A binder that settles on a mixed protein surface has to solve two chemical problems at once: covering nonpolar patches, and giving the charged and polar groups beside them partners as good as the water they lose. Here that surface belonged to a bacterial phosphotyrosine protein phosphatase I domain-containing protein. All structures and outcomes below were computed, so statements about affinity are predictions with no experiment behind them.

Target sequence: MKVLFVCKANVGRSQVAQVRFEQLSNHESYCAGIGVAEQVAQRPSSKLKDIPNLRAVEYVKTKLGVDLSERDRRQLTPGMIDDMDLAIIIHDKAEWPDYLKEDGKVVFWDIPDTPGMDDEAAGKLWDQVQLRVKELVQEIG

Starting binder, an 85-residue minibinder: MKVTLEFNEENSLKEIKEIISNAKKKGEKELELTIRIPIKSKGGEPEYVELPFDLPVNKFKDHKEIDREANFIYNEALAVLKKYQ

Structure prediction before any mutation:
Amino acid sequence: MKVLFVCKANVGRSQVAQVRFEQLSNHESYCAGIGVAEQVAQRPSSKLKDIPNLRAVEYVKTKLGVDLSERDRRQLTPGMIDDMDLAIIIHDKAEWPDYLKEDGKVVFWDIPDTPGMDDEAAGKLWDQVQLRVKELVQEIG
Amino acid sequence: MKVTLEFNEENSLKEIKEIISNAKKKGEKELELTIRIPIKSKGGEPEYVELPFDLPVNKFKDHKEIDREANFIYNEALAVLKKYQ
């Protein structure tokens, strides 16, 4: 299967999910963000090392042993959805673009973003993402 | 295939369509398209923002799907250009 994990910024939730899914399964996985293009425009590059807060990068390195610093953030496009067997949207449905509709391929995970949280609270939220990924891997085999 | 396109409001929609169509005609599986957007600088030197897109061009069935994708990319780049003018 090809599985796409999507959040807002492609920094935390979708990156954690993709890394963990790749570790737990032999399925192909990718990640992207709904609102990446505008955010990348405000930074020196699309690389995760160039964001103002590296706590997601630090979490993934500490908890999962993967260094995301040189990984690029990717803007979600309609064509990316077409290429996937499953698209997991980990972002508030009220902010979904018009080309995202919940159906048999496009699935919603109601896990909030981390703005305004301290590092411990953010880490617990990303632990929740990991748990949901483990459940998904068990469901699809 | 990797392509970088400097964004121009008047011409880039057509150019994006042609780039995607050409990559598909060549049998490419994926196209890494970077849109390089000129933004104004306080120091007088031109500044640019680069927006990367990964496009599964082998999955686009026809010119309608190519046009849809190209319009999406164009509008994302245009929104960035207008925000920083």

The starting design could not be placed on the target with confidence. It served as the first running best, and each mutant was made from, and compared with, the running best of the moment.

## Mutant 1: F72Y

This substitution added a hydroxyl to Phe72, in the binder's second helix, which had no assignable target contacts. Predicted affinity decreased. The mutant's placement was also uncertain, so no contact could explain the loss.

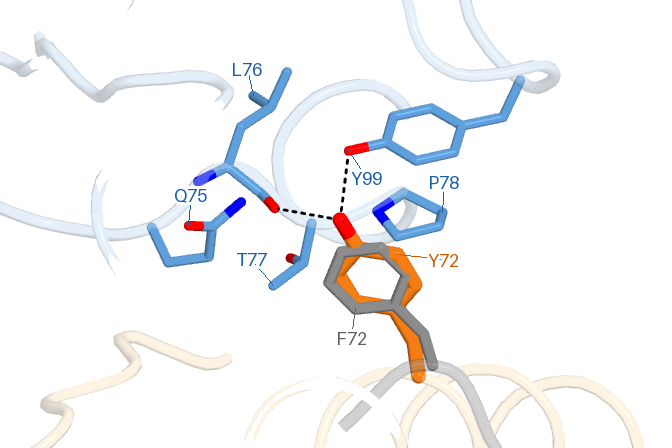
F72Y near target Gln75, Leu76, Thr77, Pro78 and Tyr99, with the old side chain gray, the new one orange and target residues blue, as in all close-ups. These views use one predicted model apiece and draw its polar contacts as dashes; the discussion ignores those that don't recur across predictions.

## Mutant 2: K59R+F72Y

The same tyrosine was paired with arginine in place of the binder's loop residue Lys59. Neither original residue had a known partner. Again predicted affinity fell, and the pose stayed unresolved. Keeping the loop's positive charge in a different form had not rescued the tyrosine.

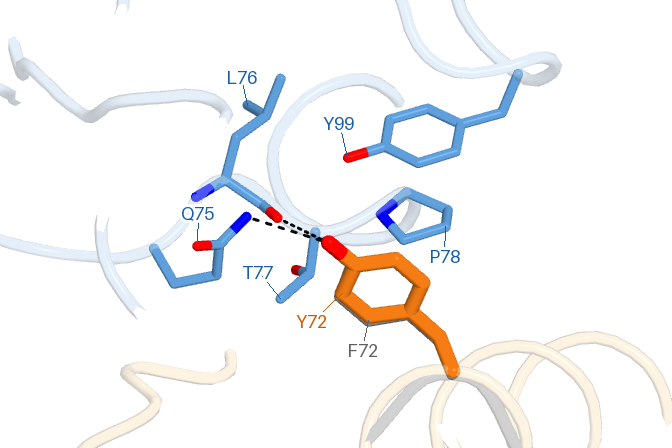
F72Y beside target Gln75, Leu76, Thr77, Pro78 and Tyr99.

## Mutant 3: E32L+V49Y

Binder Glu32, on the second strand, became leucine, and Val49, on the third, became tyrosine; neither had defined contacts. The pair lowered predicted affinity. Removing a charge and adding nonpolar bulk produced no dependable pose, and the two effects could not be separated.

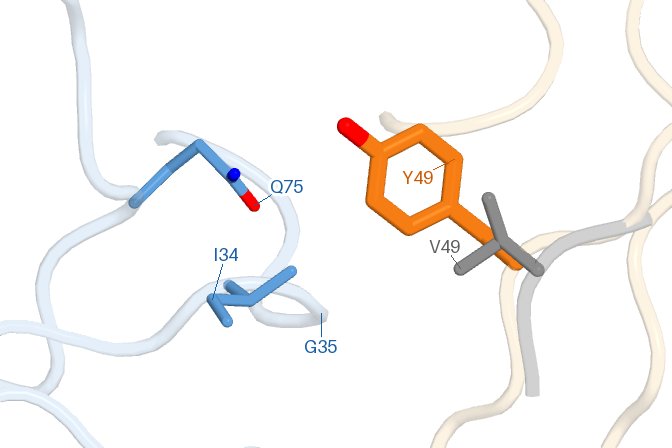
V49Y with target Ile34, Gly35 and Gln75, the old binder laid onto the new pose.

## Mutant 4: D54V+F72T

Valine replaced the binder's third-strand Asp54 and threonine replaced Phe72, both still without established partners. The result was a decrease in predicted affinity. A carboxylate and an aromatic ring had gone together, and with no trustworthy complex, neither could be singled out.

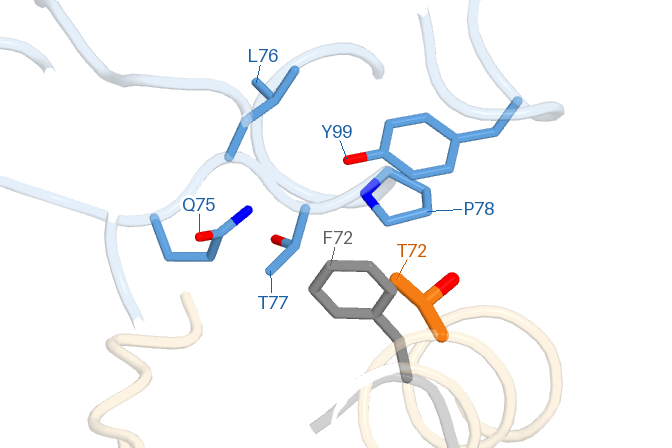
F72T near target Gln75, Leu76, Thr77, Pro78 and Tyr99.

## Mutant 5: K59E

This substitution reversed the charge of binder Lys59, whose surroundings on the target were unknown. Predicted affinity went down. An electrostatic cause was possible, but the unsettled pose could not confirm one.

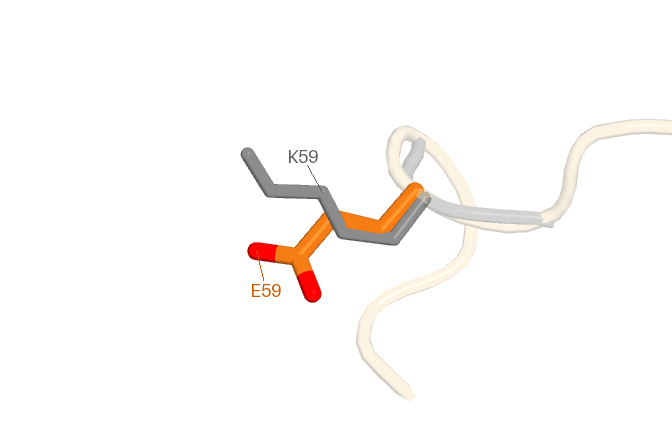
K59E, the old binder laid onto the new pose, with no target residue close enough to draw.

## Mutant 6: R68L

Arg68, in the binder's second helix and without assigned contacts, gave way to leucine. Affinity was predicted to decrease. Leucine generally suits helices but cannot form salt bridges; whether that mattered was unclear, since the mutant found no reliable position.

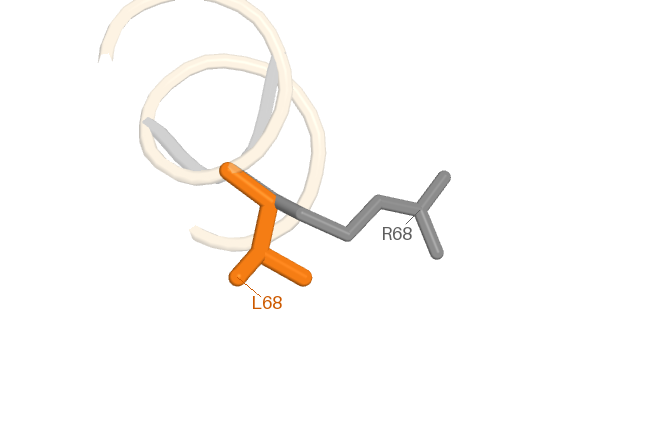
R68L, the old binder laid onto the new pose, with no target residue within drawing range.

## Mutant 7: R68N

The same binder arginine was exchanged for asparagine, which is short, polar and neutral. This too reduced predicted affinity. Polarity alone did not stand in for arginine, although no credible interface was available to show why.

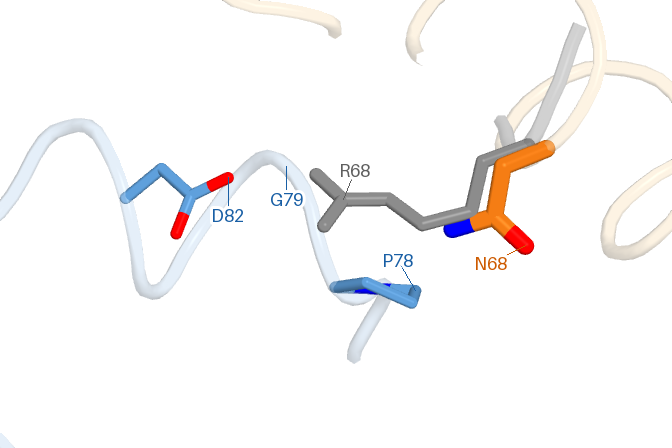
R68N near target Pro78, Gly79 and Asp82.

## Mutant 8: R68P+E76A

Proline replaced binder Arg68 and alanine replaced Glu76, further along the same helix; neither had an identified partner. Predicted affinity was essentially unchanged, and the starting design was kept. Proline usually disrupts a helix, but a tie between two poorly placed designs was weak evidence that it was tolerated.

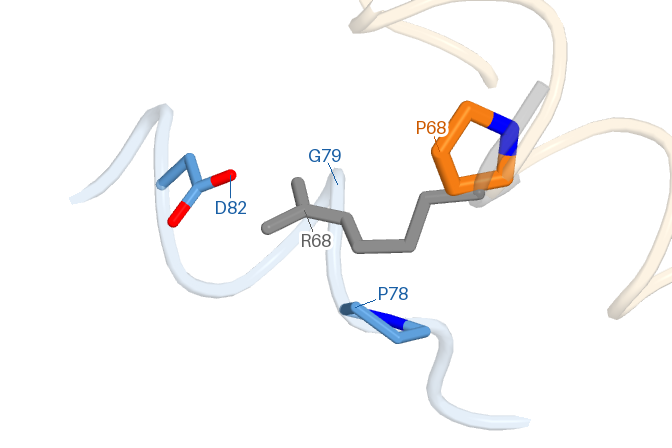
R68P near target Pro78, Gly79 and Asp82.

## Mutant 9: E50Q

Glu50, on the binder's third strand and with no traceable contacts, became its neutral amide. This left predicted affinity about where it was. The pose remained doubtful, and the substitution was not carried forward.

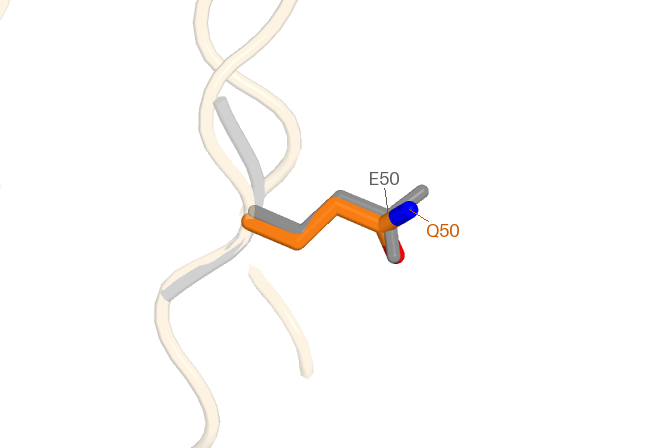
E50Q, with no target residue close enough to draw.

## Mutant 10: P52N

Asparagine replaced Pro52, in the binder's third strand, which likewise had no defined partner. Predicted affinity increased, and this mutant became the running best.

A confident pose now appeared. Binder Asn52 lay against target Asp72 and Arg74, and its backbone hydrogen-bonded to the backbone of target Gln75. Proline lacks an amide hydrogen and constrains the chain, so removing it probably let the strand meet this target loop. The gain may have owed more to the backbone than to the asparagine side chain.

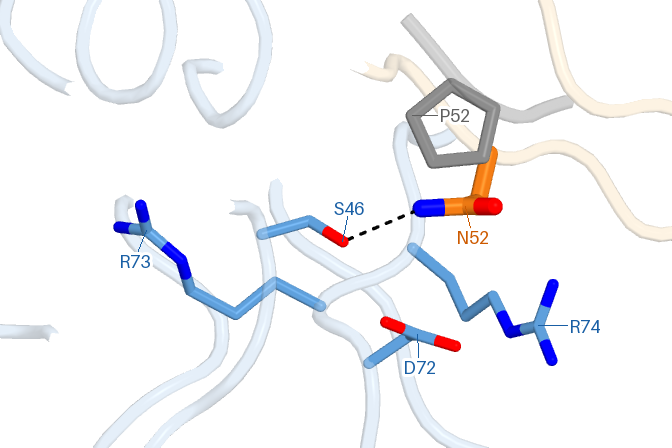
P52N with target Ser46, Asp72, Arg73 and Arg74.

## Mutant 11: S41R+E76Q

The binder's loop residue Ser41, which had no persistent target contact, became arginine, while Glu76, resting against target Ala37, became glutamine. Together they raised predicted affinity, and both were kept.

Binder Arg41 found no lasting partner at this stage, and Gln76 still touched target Ala37. A neutral amide may sit more comfortably than a carboxylate beside a methyl group, but the contacts did not explain the gain, and neither substitution was tested alone.

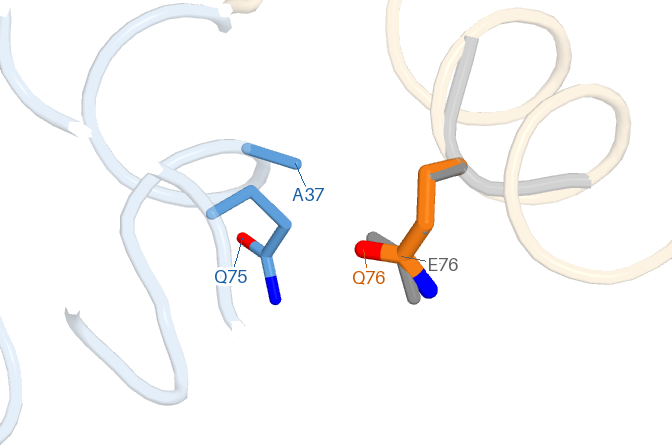
E76Q with target Ala37 and Gln75.

## Mutant 12: L51I

Leu51, on the binder's third strand, lay against Ala37 and Val40 of a target helix and was changed to its isomer, isoleucine. An increase in predicted affinity made this the running best.

Binder Ile51 kept target Ala37 and traded Val40 for Gln75. Elsewhere, binder Val80 left target Ala37, and binder Lys83 left target Ala41. These contacts offered no obvious advantage; perhaps the beta-branched isoleucine, which favors strands, steadied the binder's own structure.

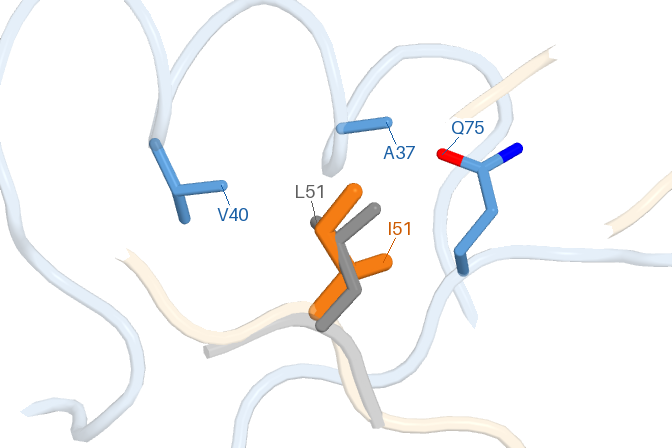
L51I with target Ala37, Val40 and Gln75.

## Mutant 13: F72Y

Tyrosine was tried again at binder Phe72, whose ring now nestled against target Thr77, Pro78 and Tyr99. Predicted affinity decreased.

The tyrosine retained that packing and added hydrogen bonds to target Gln75, Tyr99 and the backbone of Leu76. Extra hydrogen bonds need not be a net gain: the hydroxyl may have cost more in lost water or crowding than it recovered. The direction matched the earlier tyrosine mutants.

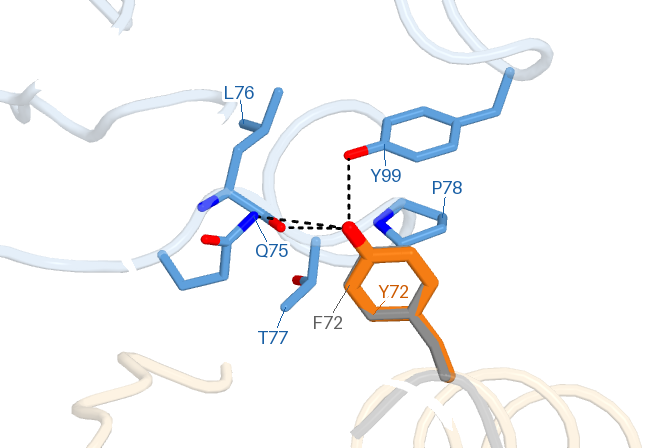
F72Y with target Gln75, Leu76, Thr77, Pro78 and Tyr99.

## Mutant 14: L55F

Phenylalanine replaced Leu55, a third-strand binder residue that only grazed target Thr77. Predicted affinity dropped sharply.

The ring merely brushed target Thr77 and Met80, while binder Val80 shifted from target Ala41 to Val40. Such small contact changes hardly explained so large a loss. Leucine may have been supporting the binder's own packing, which a bulkier ring disturbed.

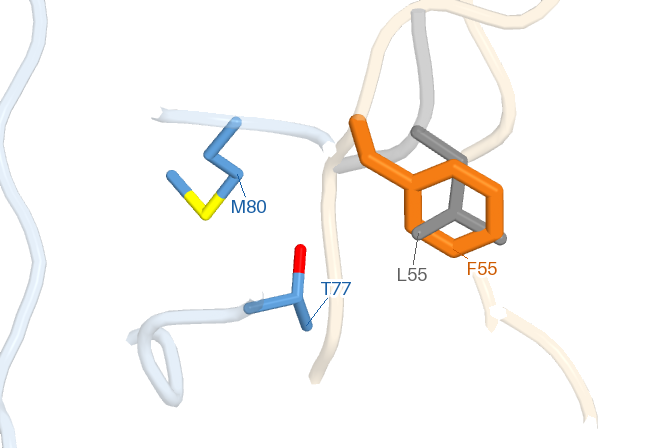
L55F with target Thr77 and Met80.

## Mutant 15: L55K+E69V

Binder Leu55, lightly touching target Thr77, became lysine, and Glu69, in the second helix, became valine. That glutamate had leaned on target Thr77 and hydrogen-bonded to it and to the backbone of Gly79. A large decrease in predicted affinity followed.

The binder could no longer be placed reliably. Valine cannot make the glutamate's side-chain hydrogen bonds, and lysine put a charge where leucine had been, so either could have been responsible.

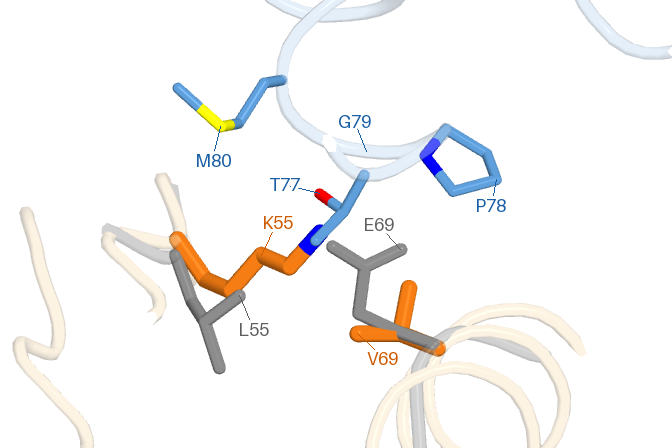
E69V and L55K with target Thr77, Pro78, Gly79 and Met80, the mutant laid onto the earlier design's pose.

## Mutant 16: E32Q+E69N

Two binder glutamates became neutral amides: Glu32, salt-bridged to target Arg74, and Glu69, hydrogen-bonded to target Thr77 and the Gly79 backbone. Predicted affinity fell steeply.

The pose again became uncertain. Glutamine cannot form a salt bridge, and asparagine is a shorter, weaker hydrogen-bond acceptor than glutamate. Both mutants lacking binder Glu69 had lost the pose, suggesting that it anchored the helix, though each carried a second substitution.

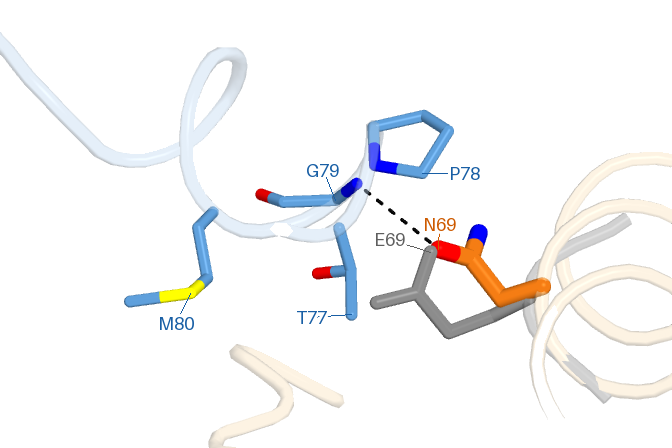
E69N near target Thr77, Pro78, Gly79 and Met80.

## Mutant 17: F72V

Valine replaced binder Phe72, removing the ring that covered target Thr77, Pro78 and Tyr99. This caused a large decrease in predicted affinity.

Valine reached only target Pro78. Binder Gln76 picked up target Gln75, and binder Asn52 lost target Asp72. With tyrosine also disfavored, the simplest inference was that this spot needed a large nonpolar ring with no polar tip.

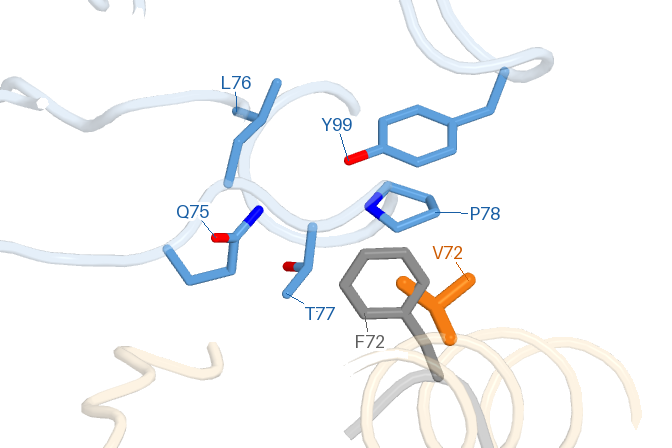
F72V with target Gln75, Leu76, Thr77, Pro78 and Tyr99.

## Mutant 18: E32R+V80I

Binder Glu32, paired with target Arg74, was reversed in charge to arginine. Val80, in the binder's second helix and touching target Ala41, grew to isoleucine. Predicted affinity increased greatly, and both substitutions were kept.

Binder Arg32 formed a salt bridge with target Asp72, and Ile80 spanned target Ala37 and Ala41. Binder Ile51 gained target Val40 and Ala41. Meanwhile, binder Asn52 lost its contact with target Asp72 and its hydrogen bonds to the Arg73 and Gln75 backbone, and binder Glu65 came near the like-charged target Asp82. Fuller nonpolar packing and the new ion pair probably outweighed these costs, though neither substitution could be credited alone.

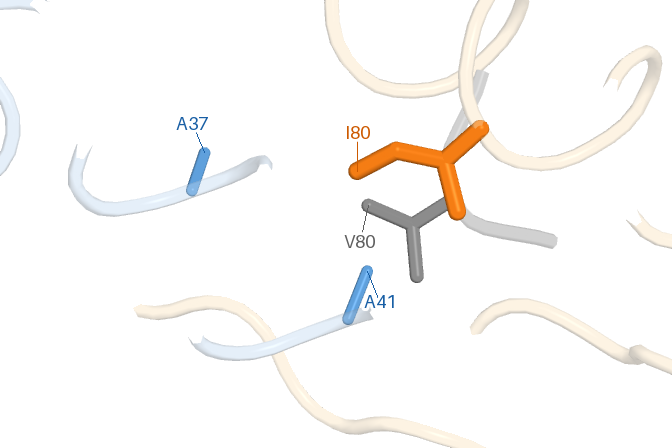
V80I with target Ala37 and Ala41.

## The final design

Mutant 18 was the best overall, with a confident modelled interface and far higher predicted affinity than the start. It carried E32R+S41R+L51I+P52N+E76Q+V80I.

Final sequence: MKVTLEFNEENSLKEIKEIISNAKKKGEKELRLTIRIPIKRKGGEPEYVEINFDLPVNKFKDHKEIDREANFIYNQALAILKKYQ

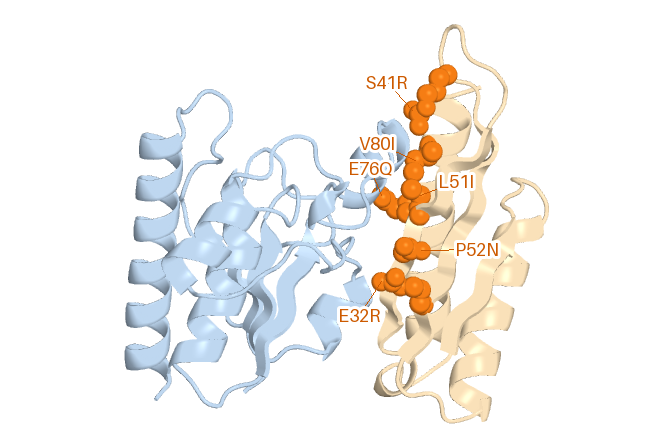
The whole final complex, with the target pale blue, the binder pale orange and side chains that differ from the start as orange spheres.

## What the predictions favor on this target

The predictions favored nonpolar cover for two patches. Target Ala37, Val40 and Ala41 took branched aliphatic side chains, binder Ile51 and Ile80, with binder Val49 and Tyr84 also against Ala41. Target Leu76, Thr77, Pro78 and Tyr99 took phenylalanine at binder position 72. Next to it, a glutamate at binder position 69 hydrogen-bonded to target Thr77 and the Gly79 backbone.

Complementary charges surrounded these patches in the final model: binder Arg32 with target Asp72, binder Asp54 with target Arg74, binder Arg68 with target Asp82, and binder Lys83 with target Glu38. Binder Arg41 now hydrogen-bonded to the backbone of target Ala41 and Gln42. The individual worth of these contacts was not established. Like charges remained close between binder Glu65 and target Asp82, and between binder Lys59 and target Lys2, although K59E had lowered predicted affinity in the starting design.

The predictions argued against proline at binder position 52, a smaller or hydroxylated side chain at 72, and extra bulk at 55. Less certainly, because they came in paired substitutions, they also disfavored lysine at binder position 55 and the loss of Glu69.